Biochemist: The target is phenol hydroxylase from Hyphomicrobiales: MHHANYPHQFDKEQPSHAFSIPREGELAKLFQQAFPEGYFDETHKEWRIDWDHTQFPDQGQRIEAFATAHDLEVLHRY

The starting nanobody, numbered sequentially along its chain, is: QVQLQESGGGLVQAGGSLRLSCAASGSLSSLNAMGWYRQAPGKQREFVAISNSVNSNYAGSVKGRFTISRDNAKNTVYLQMNSLEPEDTAVYYCNVRLGGDRYWGQGTQVTVSA

Predicted complex (target, then binder):
């Protein structure tokens, strides 16, 4: 169980992209369909995707397509 | 605090199947994605599969052979591994995301003999 409480690889040190979408609703479901690797940030009330082109090489294309399809601004976070 | 309990690893012949499980417990109100990574000796830990409550994604090398699923009532993620190959030999780690924080299990060994 030691590794379950070891948060040293968390997103605050990595760039992330975000969309200002509520936690619930149709757009949140669509986000979750497009980004299984994404998550809701309870502090900032937004959906986030940690940038990781090595593990998810199509991530940038999915972010751009989602933003365009739903007329959303891509927010950049550190 | 969160605890992860992995199970299901073992030795299997090529072409065989295994099912891994990972149960999460503790403070889970902000549980997001659950997934699996693996690490073979001398290699970097690599992504295998991830699931949120809506969809799933897979590494290219396992797509079509491995299936991730969740039992949300039990906060448990499964990895059904079919058509196993010797190259799948690794320690498999459960990973969960609680809010923005990631947590890792201790790993379970999967060994695929030729």
């Amino acid at each position: 169980m030691h590794h379950a409480n070891y948060p040293h690889q968390f997103d605050k040190e990595q760039p992330s992209h975000a969309f200002s979408i509520p936690r619930e609703g149709e757009l949140a479901k669509l986000f979750q369909q497009a980004f299984p690797e994404g998550y809701f940030d309870e502090t900032h009330k937004e959906w986030r995707i940690d940038w990781d082109h090595t593990q998810f090489p199509d991530q940038g294309q999915r972010i751009e397509a989602f933003a365009t399809a739903h007329d959303l601004e891509v927010l950049h976070r550190y | 605090q969160v605890q992860l309990q992995e199970s299901g690893g073992g030795l299997v012949q090529a072409g065989g199947s295994l099912r891994l499980s990972c149960a999460a417990s503790g403070s889970l109100s902000s549980l997001n994605a659950m997934g699996w990574y693996r690490q073979a000796p001398g290699k970097q830990r690599e992504f295998v599969a991830i699931s949120n409550s809506v969809n799933s994604n897979y590494a290219g090398s396992v797509k079509g052979r491995f299936t991730i699923s969740r039992d949300n009532a039990k906060n448990t993620v499964y990895l059904q591994m079919n058509s196993l190959e010797p190259e799948d030999t690794a320690v498999y780690y459960c990973n969960v995301r609680l809010g923005g924080d990631r947590y890792w299990g201790q790993g379970t060994q999967v060994t695929v003999s030729a």

However plausible, the structures and binding effects here are predictions, not measurements.

What happens with asparagine in place of the binder's Ser56 and phenylalanine in place of Arg97?

Structural biologist: The pair scores below the start, which remains the working design. Arg97 lies against target Tyr39 and forms a salt bridge with Asp50, while Ser56 only grazes target Pro36. Losing that bridge may be the cost, but the variant cannot be placed reliably and neither substitution is isolated.

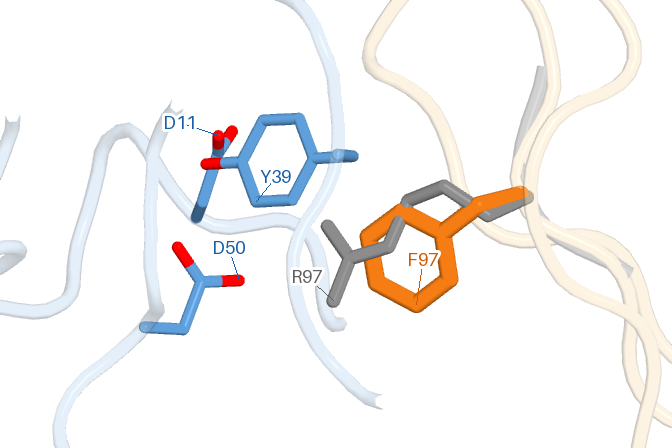
Phenylalanine (orange) in place of Arg97 (gray), overlaid on the earlier pose near target Tyr39 and Asp50 (blue). The close-ups each come from a single predicted structure, whose polar contacts are dashed; the text goes by what most predictions agree on, which may be fewer bonds.

Biochemist: And threonine in place of Asn55, with leucine in place of Gly100?

Structural biologist: Predicted binding is about the same, so neither is kept. Thr55 loses asparagine's hydrogen bond to the target's Gln33 backbone but rests against Gln33 and Pro36, and Leu100 reaches target Tyr39 and Asp41. Gains and losses may cancel.

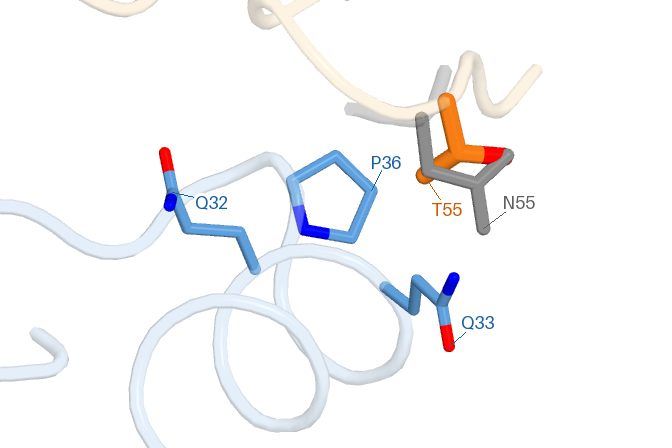
Threonine in place of Asn55, with target Gln32, Gln33 and Pro36.

Biochemist: What about tyrosine in place of Asn52?

Structural biologist: It is predicted to bind worse. Asn52 nestles against target Gln32 and hydrogen-bonds to its backbone. A large ring may not fit that arrangement, though the variant's pose is uncertain.

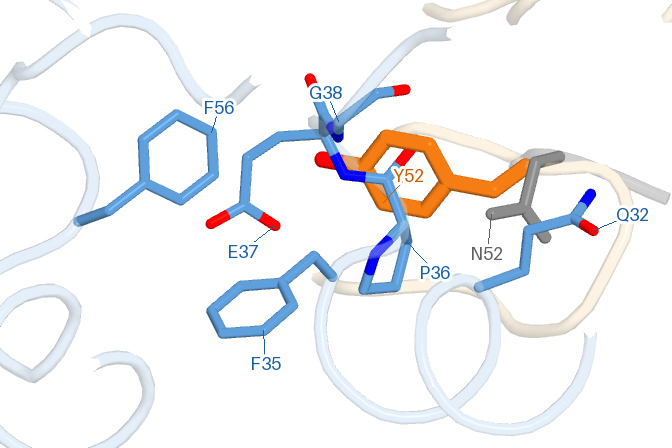
Tyrosine in place of Asn52, overlaid on the earlier pose near target Gln32 and Pro36.

Biochemist: Phenylalanine in place of Tyr103?

Structural biologist: It scores level with the working design and is left behind. Tyr103 only brushes target Asn5 and Tyr6, and phenylalanine makes no lasting contact, so the hydroxyl seems dispensable.

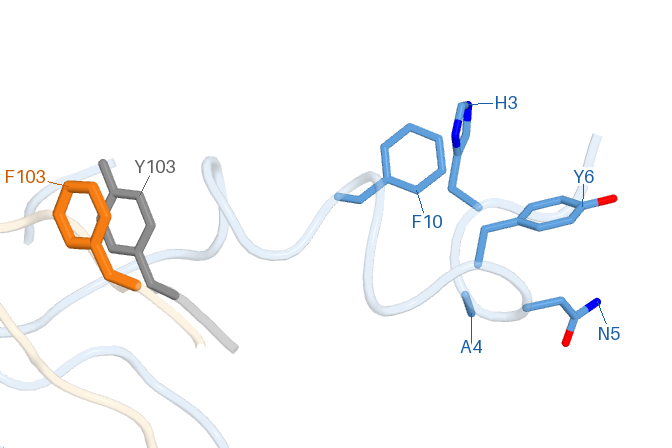
Phenylalanine in place of Tyr103, with target Asn5 and Tyr6.

Biochemist: How does serine in place of Asn52 fare alongside leucine in place of Gly100?

Structural biologist: This step is expected to reduce affinity, and it yields no dependable pose. Leu100 is tolerated in the earlier pairing, so suspicion falls on serine, perhaps too short to reach the target's Gln32 backbone. That remains an inference.

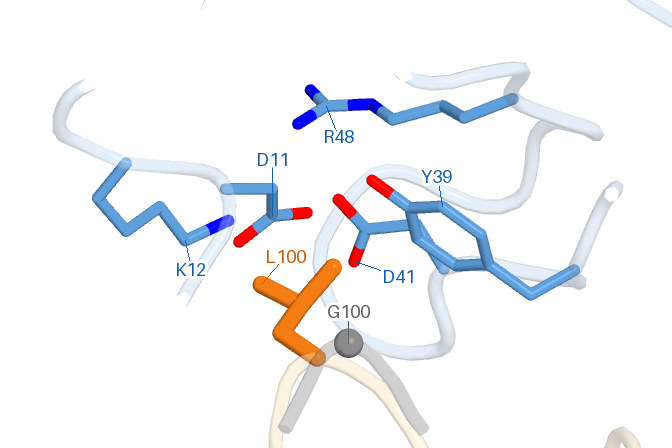
Leucine in place of Gly100, overlaid on the earlier pose near target Tyr39 and Asp41.

Biochemist: Leucine in place of Asn55?

Structural biologist: That scores below the working design. Leucine is close to asparagine in size, but its side chain cannot hydrogen-bond to target Gln33. With no trustworthy pose, I can only suggest that this site prefers some polarity, which threonine retains.

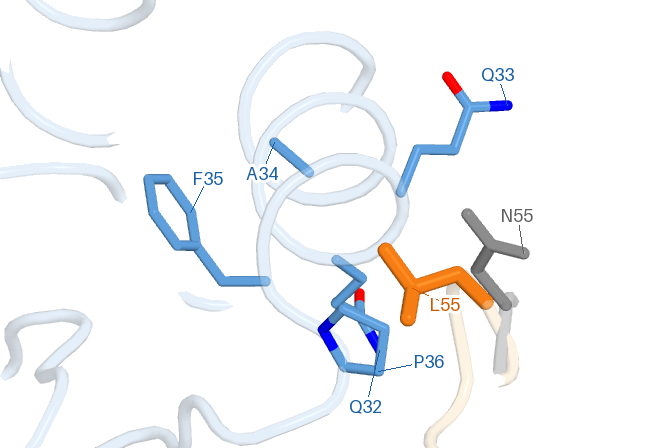
Leucine in place of Asn55, overlaid on the earlier pose near target Gln33 and Pro36.

Biochemist: What about histidine in place of Asn52 with glutamine in place of Asn55?

Structural biologist: Expected affinity hardly moves, although the binder shifts. His52 trades target Gln32 for Tyr39, Trp47 and a hydrogen bond to the Phe40 backbone, while Gln55 hydrogen-bonds to target Gln32. The binder's Ile50 leaves target Pro36 and Glu37 for Tyr39. It looks like an even exchange, and the start remains the working design.

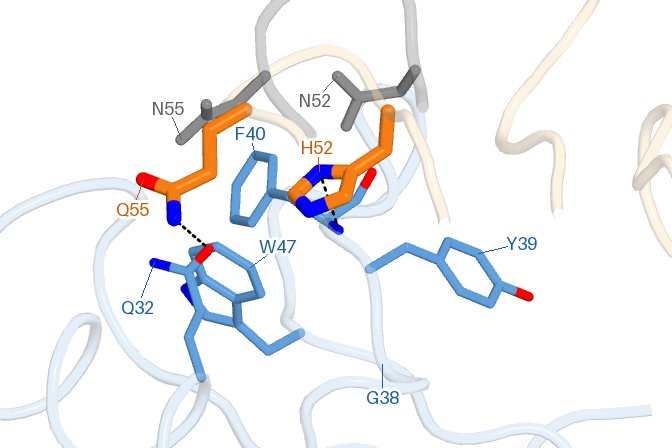
Histidine in place of Asn52 and glutamine in place of Asn55, with the old binder overlaid on the new pose near target Gln32, Tyr39 and Trp47.

Biochemist: And tyrosine in place of Asn55?

Structural biologist: Predicted binding is worse, with no convincing placement of the binder. The ring may be too bulky for the spot where the small amide meets the target's Gln33 backbone.

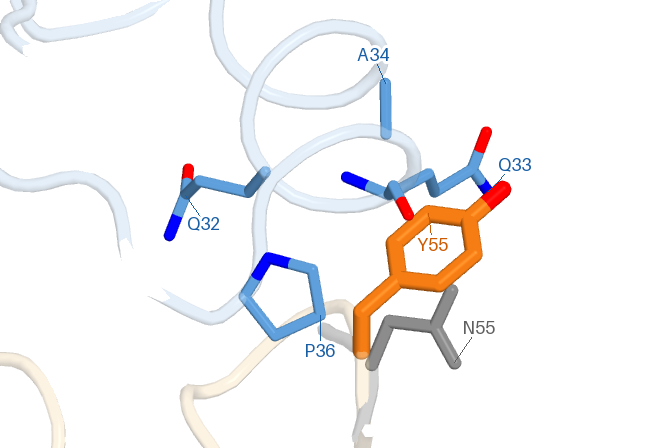
Tyrosine in place of Asn55, overlaid on the earlier pose near target Gln32 and Gln33.

Biochemist: What does aspartate in place of Leu98 do?

Structural biologist: It scores far above the start and becomes the working design. Neither side chain at this CDR3 position holds a contact with the target. Elsewhere, the binder's Leu31 gains target Arg23 and Trp47, its Asn52 moves its packing from target Gln32 to Pro36, and its Asn32 loses target Tyr39. Aspartate may alter how the loop sits, but direct contacts do not explain the gain.

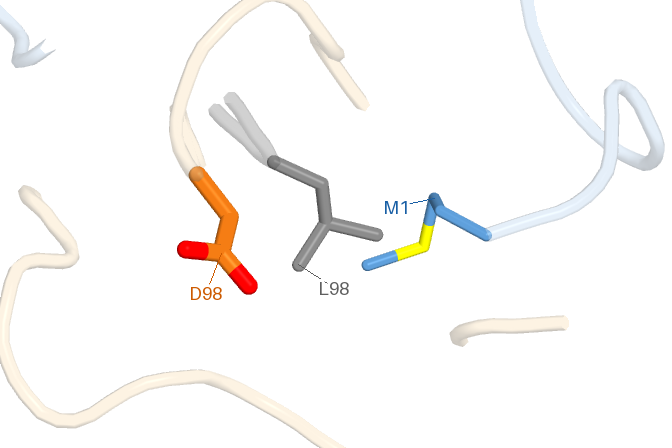
Aspartate in place of Leu98, with target Met1.

Biochemist: On that background, aspartate in place of Val54 and arginine in place of Ser56?

Structural biologist: The variant is predicted to bind far worse, and its pose is unresolved. Val54 sits against target Gln32 and Gln33, where burying a charge could be costly. Arginine might also crowd target Pro36, which serine merely skims. Either or both could be responsible.

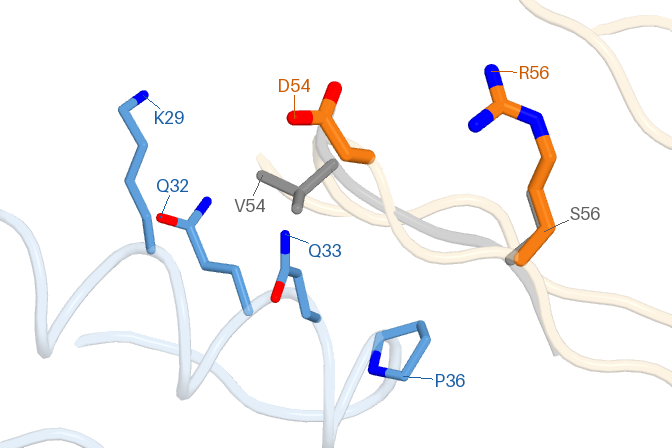
Aspartate in place of Val54 and arginine in place of Ser56, overlaid on the earlier pose near target Gln32, Gln33 and Pro36.

Biochemist: Lysine in place of Asn57?

Structural biologist: The modelled interface improves, and Lys57 is carried forward. Asparagine meets only target Pro36. Lysine keeps that contact, extends to target Phe56 and Arg62, and forms a salt bridge with Asp58. The extra packing and charge pairing apparently outweigh having positive Arg62 close by.

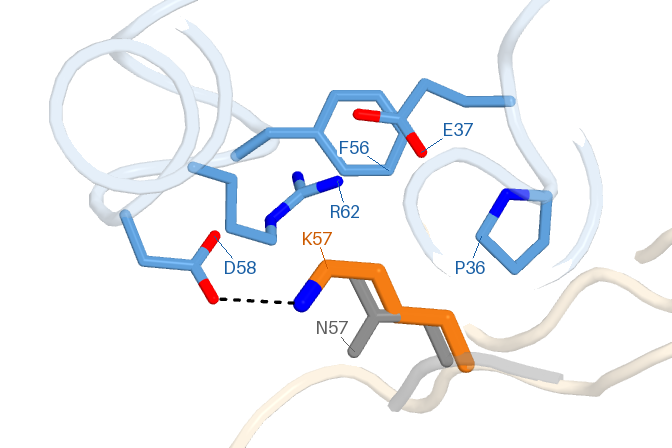
Lysine in place of Asn57, with target Pro36, Phe56, Asp58 and Arg62.

Biochemist: How about arginine in place of Gly100 and serine in place of Asp101?

Structural biologist: Together they are expected to enhance affinity, and both join the working design. Glycine scarcely reaches target Tyr39 and Phe40, whereas Arg100 lies against target Asp41 and forms a salt bridge with it, despite the target's nearby Arg48. Ser101 grazes target Pro7, where aspartate has no stable contact. The bridge is a plausible cause, but this step does not separate the substitutions.

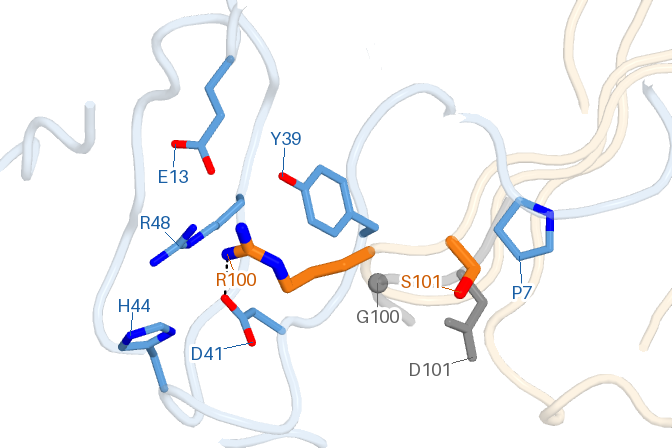
Arginine in place of Gly100 and serine in place of Asp101, with target Pro7, Asp41 and Arg48.

Biochemist: Then threonine in place of Ser101?

Structural biologist: The prediction is essentially unchanged, so serine stays. Threonine loses the faint touch on target Pro7, which seems to matter little.

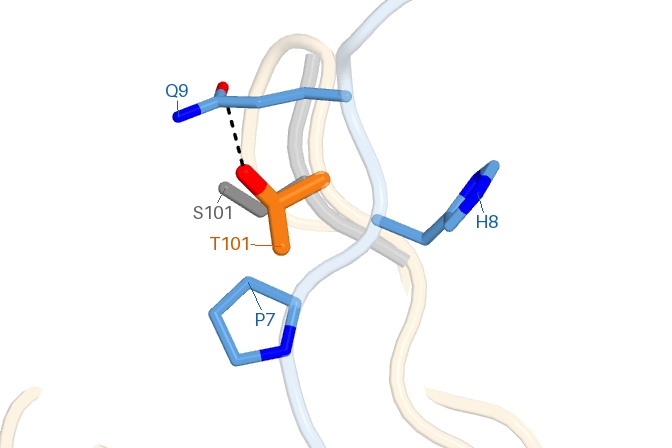
Threonine in place of Ser101, with target Pro7, His8 and Gln9.

Biochemist: Histidine in place of Lys57?

Structural biologist: The modelled interface deteriorates. Histidine still meets target Pro36 and Phe56, but loses the Asp58 salt bridge and the Arg62 contact. Since it is shorter and mostly uncharged, this suggests that lysine's reach and charge are what count.

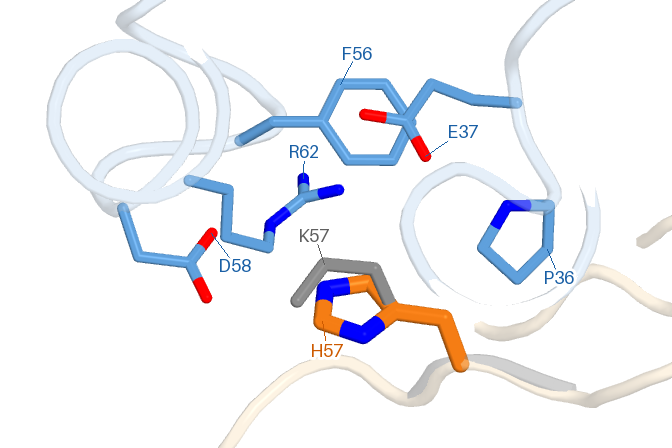
Histidine in place of Lys57, with target Pro36, Phe56 and Asp58.

Biochemist: And threonine in place of Tyr103?

Structural biologist: It scores about the same, and tyrosine is retained. The ring now just skirts target Ala4 and Asn5, and threonine has no persistent contact. As with phenylalanine, the position looks peripheral.

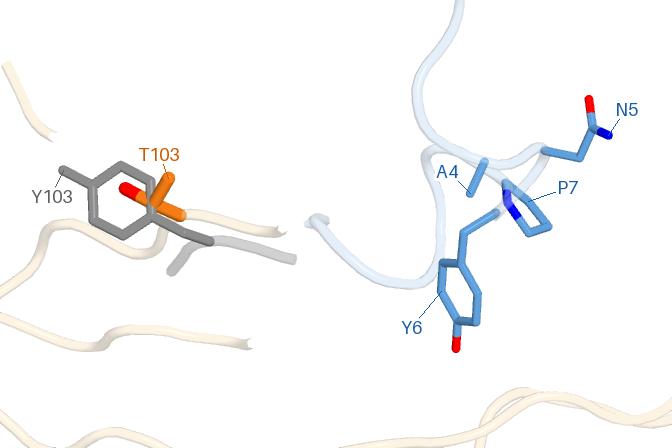
Threonine in place of Tyr103, with target Ala4 and Asn5.

Biochemist: What about tryptophan in place of both Leu31 and Ile50?

Structural biologist: Affinity is expected to fall sharply. Leu31 already fits against target Arg23 and Trp47, and Ile50 against target Pro36 and Glu37. Large indole rings could overfill either site, but no reliable pose emerges to show which.

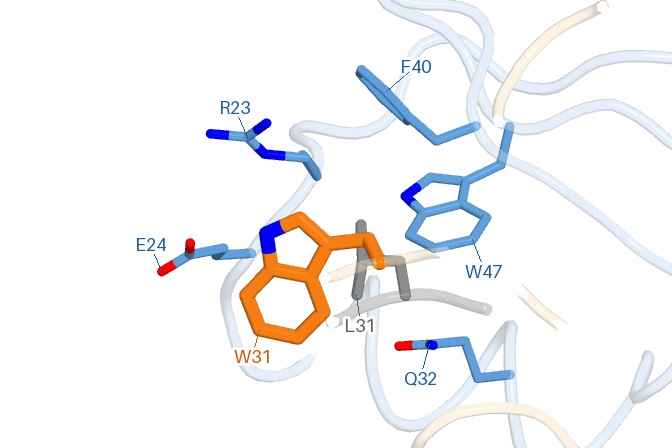
Tryptophan in place of Leu31, with target Arg23 and Trp47.

Biochemist: How does leucine in place of Asn55 fare in the current working design?

Structural biologist: It scores far below that design. This time there is a pose: leucine touches target Gln33 and Pro36 without the backbone hydrogen bond. The binder's Asn52 also loses target Pro36, and its Lys57 loses target Phe56 and Arg62. New contacts, including a hydrogen bond from binder Ser53 to target Gln32, apparently do not compensate for the disturbance along CDR2.

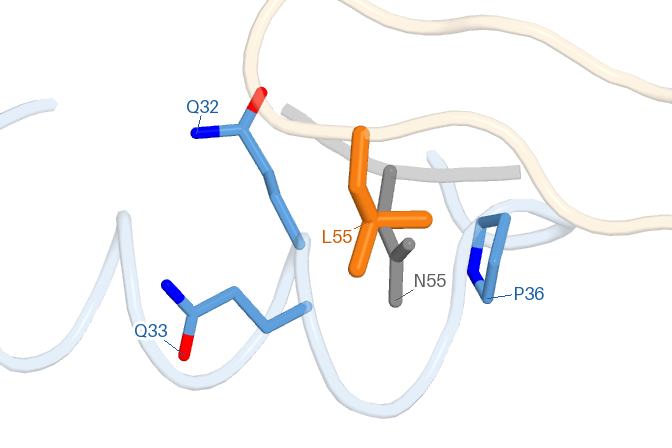
Leucine in place of Asn55, with target Gln32, Gln33 and Pro36.

Biochemist: Leucine in place of Gly99?

Structural biologist: That is predicted to bind far worse. Glycine lightly touches target Tyr39 and Phe40, while leucine settles against Glu42. The binder's Ser30 and Leu31 gain hydrogen bonds, but its Arg100 loses both packing and salt bridge with target Asp41. Glycine may permit the loop shape that positions this arginine.

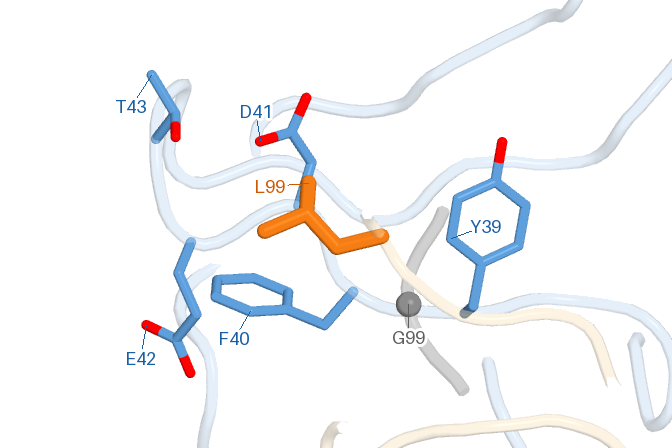
Leucine in place of Gly99, with target Tyr39, Asp41 and Glu42.

Biochemist: Which design comes out best overall?

Structural biologist: The one with aspartate in place of Leu98, lysine in place of Asn57, arginine in place of Gly100 and serine in place of Asp101. It is predicted to bind far better than the start, with a confidently modelled interface. Its sequence is: QVQLQESGGGLVQAGGSLRLSCAASGSLSSLNAMGWYRQAPGKQREFVAISNSVNSKYAGSVKGRFTISRDNAKNTVYLQMNSLEPEDTAVYYCNVRDGRSRYWGQGTQVTVSA

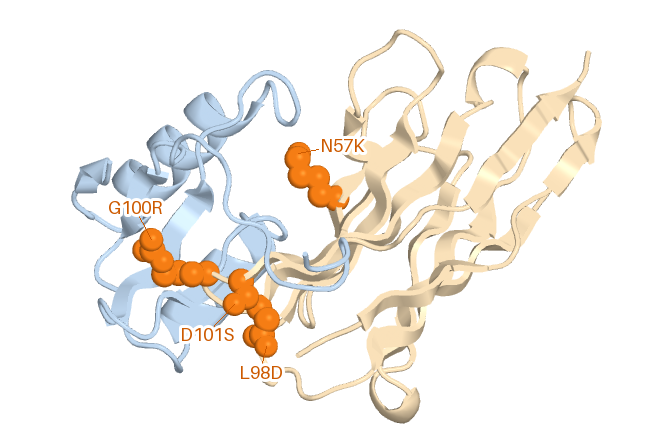
The final complex, with the target pale blue, the binder pale orange and side chains that differ from the start as orange spheres.

Biochemist: So what does this target want from a binder?

Structural biologist: The predictions favor long, positive side chains reaching its aspartates: binder Lys57 to target Asp58, Arg97 to Asp50, and Arg100 to Asp41. They favor small amides at binder positions 52 and 55, hydrogen-bonding to the target backbone at Gln32 and Gln33. Moderately sized hydrophobic residues at binder positions 31, 50 and 54 supply packing, while framework Arg45 and Phe47 hold target Gln55 through their backbones.

In CDR3, the predictions prefer aspartate over leucine at 98, seemingly indirectly, and glycine at 99, while 101 and 103 tolerate some variation. They argue against leucine or tyrosine at 55, tyrosine at 52, and giving up the salt bridges. They also disfavor paired tryptophans at 31 and 50, and aspartate at 54 combined with arginine at 56.